An arginine on a helix near the target's C-terminus stands out in this site, offering a binder both a positive charge and a long side chain to lie against. The target is an MGS-like domain-containing protein from Bacteroidota, and the binder is a nanobody. All structures and binding effects here are computed, not measured, and may be mistaken.

Target sequence: MKNIVVIAHDAKKPELVQFLQERLEWLQGVNLLATGRTAEYIESKGIPCKHLSPGRSGGYTQITEMIDRGEVDIVIFLRDHKVVQPHHEDIRKLLEACNVHNIPLATNYASAELLIIGLIRKEVAERFKQKPE

Starting nanobody: EVQLVESGGGLVQPGGSLTLSCAASGFSVGLYLMAWYRQAPGKKRELVAGIVLSSIIEYMDSVKGRFTISRDNAKNSVYLQMNSLRAEDTAVYYCARIILTKDPEQEEKHWGQGTLVTVSS

Numbering runs sequentially along each chain, with no antibody scheme. At the start, the binder's CDR3 meets that arginine, target Arg127, while CDR2 and framework Arg71 meet target Glu25. Each variant is compared with the parent sequence, meaning the best design so far.

Q: What does Y32I+L33V do in CDR1?

A: It ranks worse than the start and is dropped. Binder Tyr32 only grazes target Glu25 and Gln28, as binder Leu33 does target Val124. The variant cannot be placed reliably on the target. Smaller, beta-branched side chains may fit this loop poorly, but the two edits cannot be judged separately.

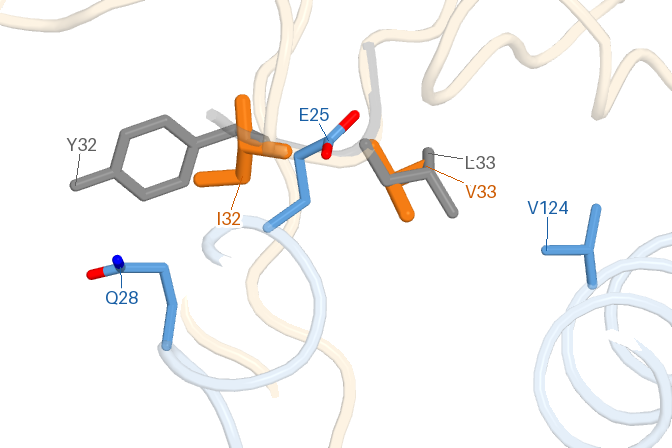
Y32I+L33V is overlaid on the parent's pose near target Glu25, Gln28 and Val124, with old side chains gray, new ones orange and target residues blue. Each close-up shows one of several predicted models, with close polar atoms joined by dashes; only those that persist from model to model count as bonds in the text.

Q: How does E107D, a shorter acid in CDR3, fare?

A: It scores above the parent sequence and replaces it. Binder Asp107 keeps the salt bridge that glutamate makes with target Arg127, and binder Pro104 now rests against target Arg127 and Gln130. The shorter link may draw the loop closer while preserving the charge pair.

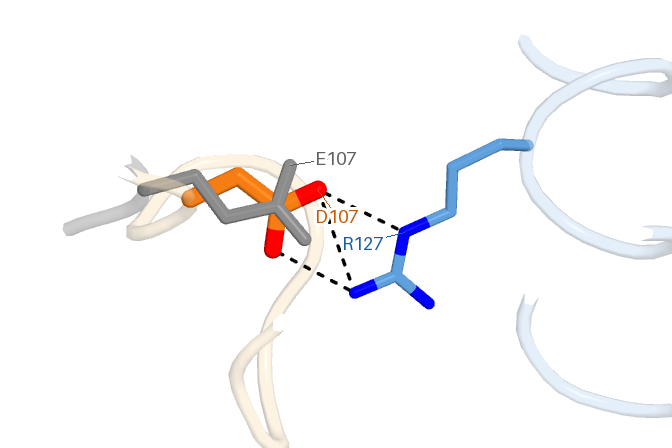
E107D is shown with target Arg127.

Q: What follows from I99Y in CDR3?

A: The variant is predicted to bind worse, so Ile99 stays. Isoleucine lies against target Gln28, whereas tyrosine meets target Gly29 instead. The longer aromatic side chain seems to overshoot the surface that isoleucine covers.

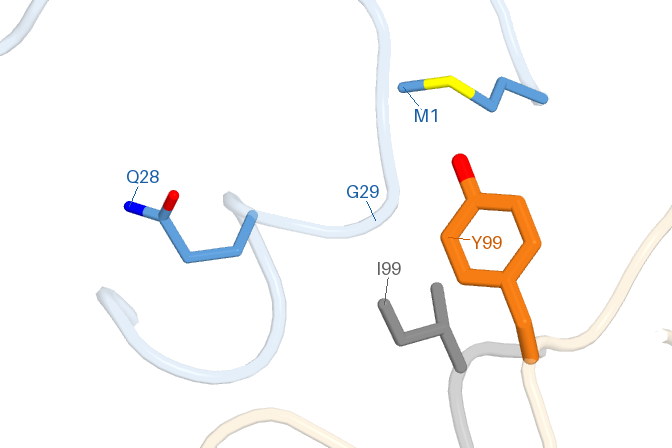
I99Y is shown with target Met1, Gln28 and Gly29.

Q: How does V52N in CDR2 compare?

A: It ranks far worse and is set aside. Binder Val52 sits against target Glu25, and with asparagine no dependable pose emerges. A charged neighbour need not call for a polar partner: glutamate also has a hydrocarbon stem, which valine probably suits better.

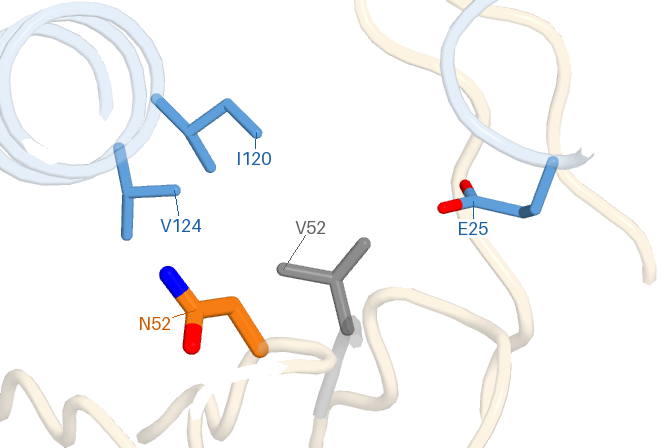
V52N appears beside target Glu25, Ile120 and Val124.

Q: What happens with I99T?

A: This variant scores below the parent sequence, which keeps Ile99. Threonine still touches target Gln28, so the contacts alone do not explain the drop. Taken with I99Y, it suggests a preference for a medium-sized aliphatic side chain here.

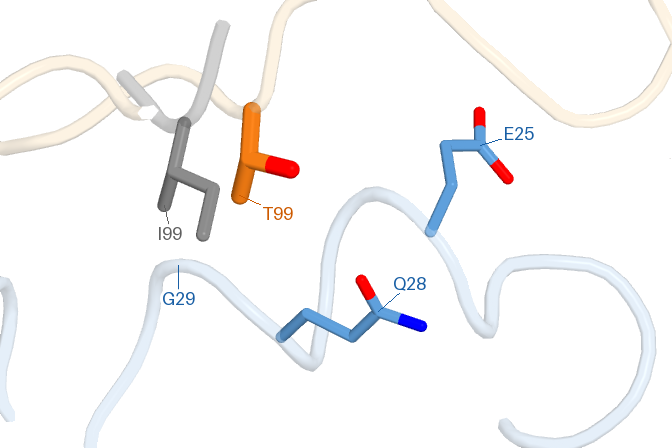
I99T appears beside target Glu25, Gln28 and Gly29.

Q: What is the effect of Y32N in CDR1?

A: It is predicted to weaken binding and is not kept. In the current parent, binder Tyr32 leans on target Gln28. Asparagine contacts target Glu25 instead, and binder Arg97 gains a salt bridge to that glutamate. The new charge pair apparently does not make up for losing the ring.

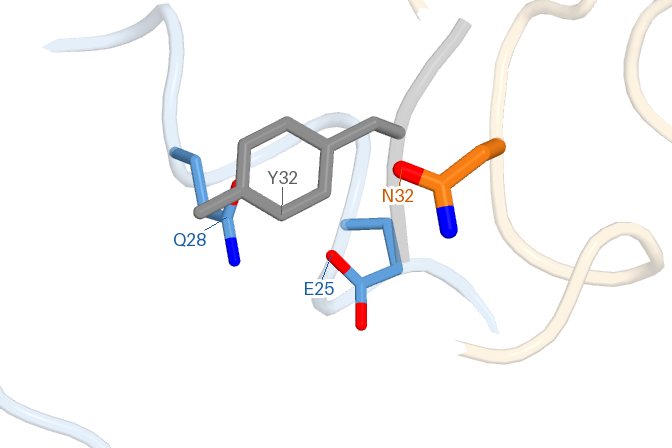
Y32N is drawn with target Glu25 and Gln28.

Q: Where does L53S+Y59A+K102I rank?

A: It scores far below the parent sequence and is discarded. In the parent's CDR2, Leu53 lies against target Arg23 and Glu25, with a backbone hydrogen bond to the latter, and Tyr59 skims target Phe128. In CDR3, Lys102 touches target Met1 and Lys2 and forms a salt bridge with target Asp73. The variant has no reliable pose, and lost bulk, lost charge or both could be responsible.

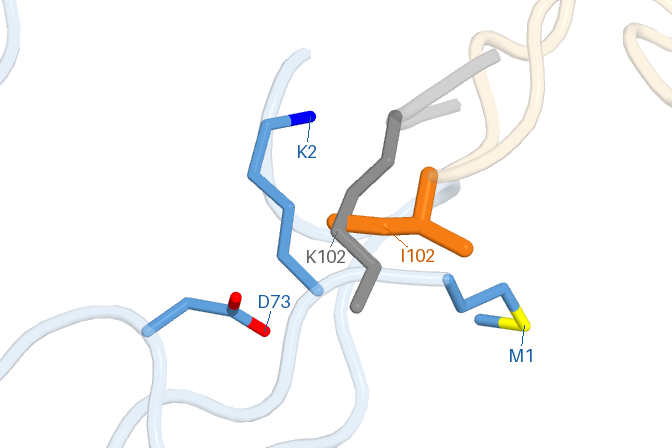
K102I is overlaid on the parent's pose near target Met1, Lys2 and Asp73.

Q: What does S55F+T101V do across CDR2 and CDR3?

A: The pair is predicted to strengthen binding, and both edits enter the parent sequence. Binder Ser55 hardly reaches target Arg121, while phenylalanine settles against target Ile117, a nonpolar match. Binder residue 101 keeps its hydrogen bond to target Arg127, which uses the backbone and needs no threonine hydroxyl. Binder Leu100 gains a backbone hydrogen bond to target Lys2, though binder Lys102 lifts off target Met1 and Lys2. The new ring plausibly helps, but neither edit is tested alone.

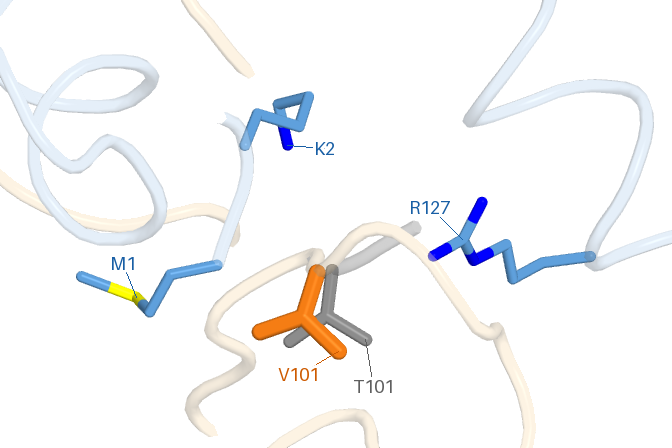
T101V is drawn with target Met1, Lys2 and Arg127.

Q: How does E105Q in CDR3 fare?

A: It ranks about level with the parent sequence, so Glu105 stays. The glutamate has no lasting contact with the target, and glutamine merely brushes target Gln130. This charge seems to matter little at the rim of the interface.

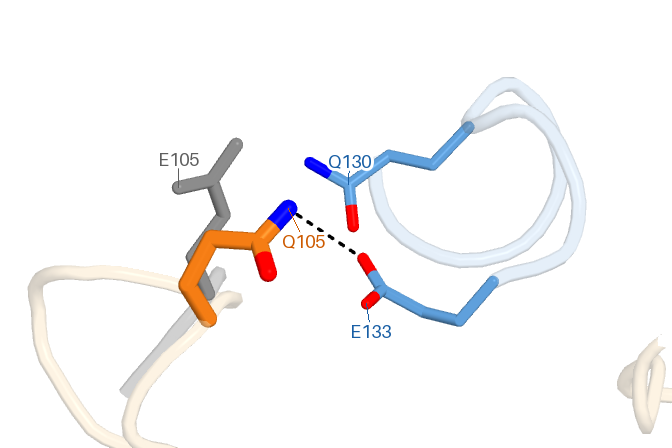
E105Q is shown with target Gln130 and Glu133.

Q: And what of D107T, in the same loop?

A: It is predicted to bind far worse, and Asp107 is retained. Neutral threonine cannot form aspartate's salt bridge with target Arg127, and the variant's placement becomes uncertain. Since both acids tried here make that bridge, the negative charge is probably what the position needs.

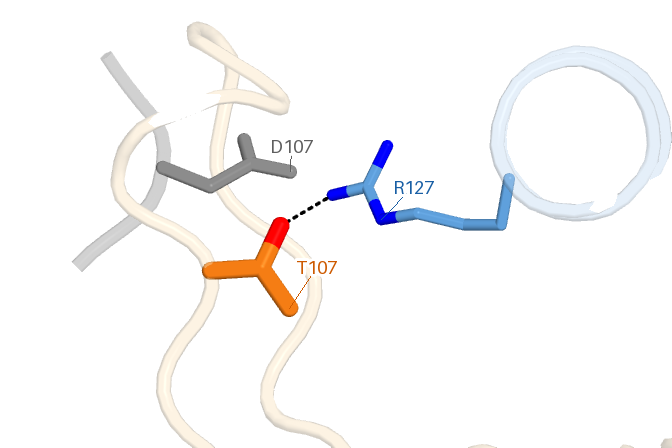
D107T is shown with target Arg127.

Q: What comes of L33F in CDR1?

A: The ranking is essentially unchanged, and the parent sequence keeps Leu33. Phenylalanine rests on target Val124, which leucine scarcely reaches, and binder Pro104 adds contact with target Glu126. Extra contact in a model does not by itself mean a better rank.

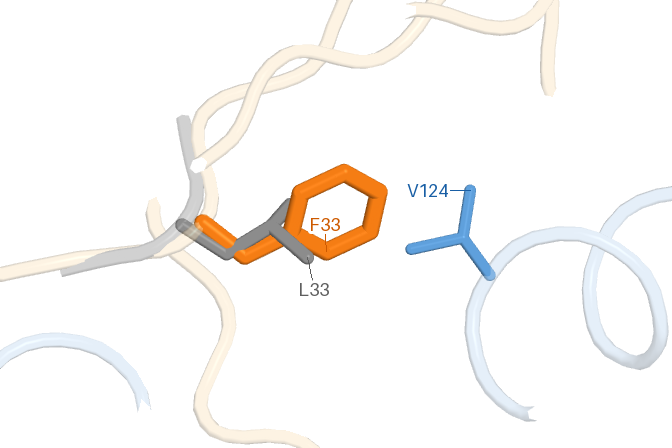
L33F appears beside target Val124.

Q: How does L53F+S54F+E58R, all in CDR2, compare?

A: It ranks far worse, and none of it is carried forward. In the parent, Leu53 contacts target Arg23 and Glu25, Ser54 grazes Glu25, and Glu58 lies along target Val124 and Phe128. No trustworthy pose emerges for the variant. Adjacent rings may crowd the loop, or the charge reversal may be unfavorable near the target's arginines, but these effects cannot be separated.

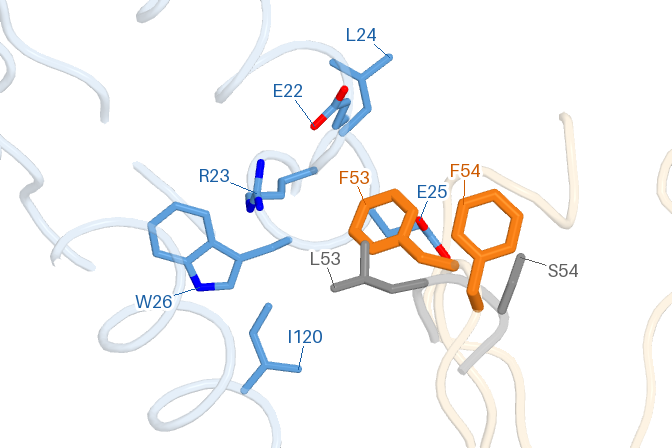
L53F+S54F is overlaid on the parent's pose near target Glu22 through Trp26 and Ile120.

Q: What results from G30N+L31I+L53H in CDR1 and CDR2?

A: The variant scores below the parent sequence and is dropped. Binder residue 30 still only brushes target Glu25, and residue 31 still meets target Leu24. Binder His53 retains leucine's packing and backbone hydrogen bond with Glu25 but not its contact with target Arg23. That loss may contribute, though the contacts change too little to settle the cause.

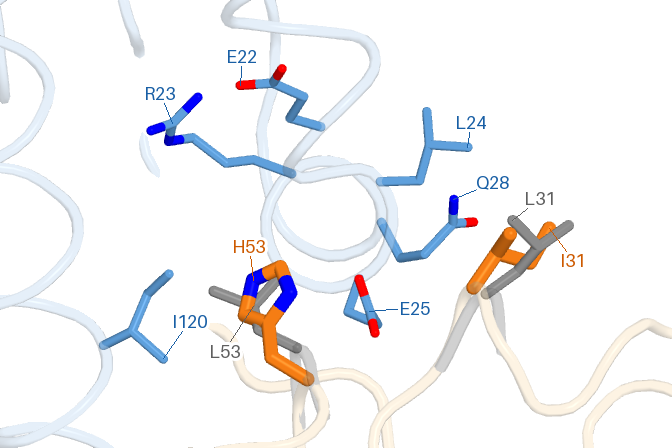
L31I+L53H is drawn with target residues including Arg23, Leu24 and Glu25.

Q: Where does L33F+V52I+V101T rank?

A: It ranks better and becomes the parent sequence. Binder Phe33 again rests on target Val124. Ile52 keeps valine's contact with target Glu25 and extends to target Ile120, so it spans two helices. The restored Thr101 holds the same backbone bond to target Arg127, and binder Lys102 regains contact with target Lys2. Because L33F alone is neutral, the gain probably involves V52I, V101T or the edits acting together.

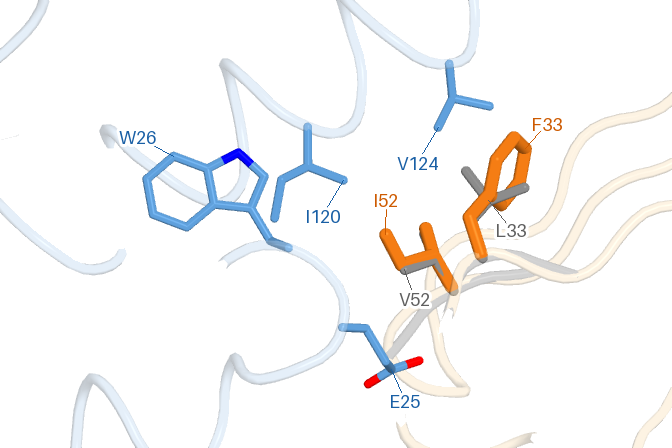
L33F+V52I is drawn with target Glu25, Trp26, Ile120 and Val124.

Q: What is the effect of L31N+I56S+D107E?

A: It is predicted to weaken binding greatly, so the parent sequence stands. Binder Leu31 sits against target Leu24, but asparagine only skims that area. Binder Ile56 covers target Ile120 and Arg121, whereas serine just grazes Arg121. Glu107 keeps the salt bridge to target Arg127, yet binder Leu100 loses its backbone bond to target Lys2, and binder Lys102 its packing against target Asp73. Lost nonpolar contact is a likely cause, alongside the return to an acid that earlier ranks below aspartate.

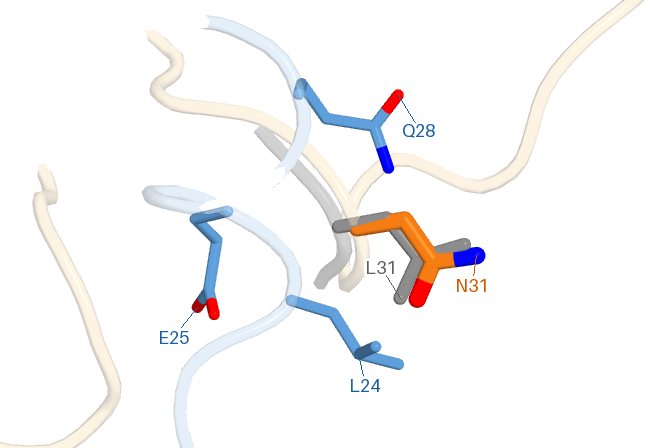
L31N is shown with target Leu24, Glu25 and Gln28.

Q: How does E58G+L100R+P104A fare?

A: It scores far below the parent sequence and is not kept. Binder Gly58 gives up most of glutamate's contact with target Val124 and Phe128. Ala104 touches target Arg127 but loses proline's contacts with target Glu126 and Gln130. Arg100 stays against Arg127, trading leucine's backbone bond to target Lys2 for a salt bridge with target Glu123 and a hydrogen bond to the backbone of target Trp26.

Elsewhere, binder Ile56 gains contact with target Val124 as Phe33 loses it, Ile99 leaves target Gln28, and framework Arg45 loses its backbone bond to target Glu133. The new polar bonds apparently cannot offset such widespread losses, though no single edit can be blamed.

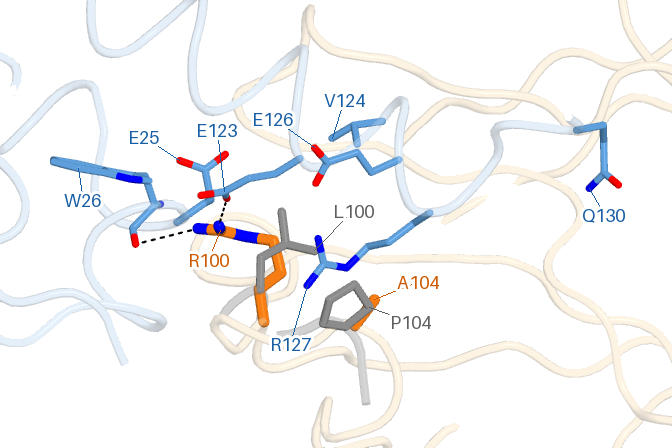
L100R+P104A appears with target residues including Trp26, Glu123, Glu126, Arg127 and Gln130.

The best design overall carries L33F+V52I+S55F+E107D relative to the start. It ranks far better than the start, and its interface is modelled with confidence.

Final nanobody: EVQLVESGGGLVQPGGSLTLSCAASGFSVGLYFMAWYRQAPGKKRELVAGIILSFIIEYMDSVKGRFTISRDNAKNSVYLQMNSLRAEDTAVYYCARIILTKDPEQDEKHWGQGTLVTVSS

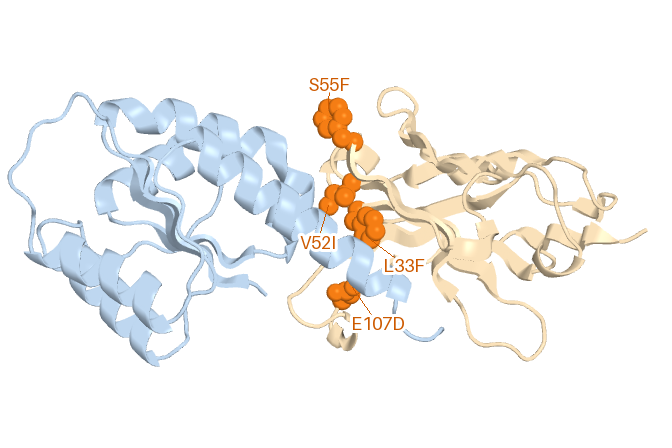
The whole final complex shows the target in pale blue and the binder in pale orange, with side chains that differ from the start as orange spheres.

The predictions favor an acid at binder position 107, preferably aspartate, paired with target Arg127 and supported by Leu100, Pro104 and the backbone of residue 101. Around target Glu25, they favor an aliphatic residue at 52, with Leu53's backbone bond and Arg71's salt bridge alongside. Binder Lys102 and Lys109 pair with target Asp73 and Glu133.

Packing supplies much of the rest: binder Leu31 on target Leu24, Tyr32 and Ile99 on target Gln28, Ile56 on target Ile120 and Arg121, and Leu47 and Glu58 on target Phe128. Phenylalanine is accepted at binder positions 33 and 55, though neither is shown to help alone.

The predictions disfavor threonine at 107, asparagine at 32 or 52, and a bulkier or more polar residue at 99. Less certainly, since those edits come in groups, they also disfavor crowding positions 53 and 54 with rings or giving up established packing for new polar bonds.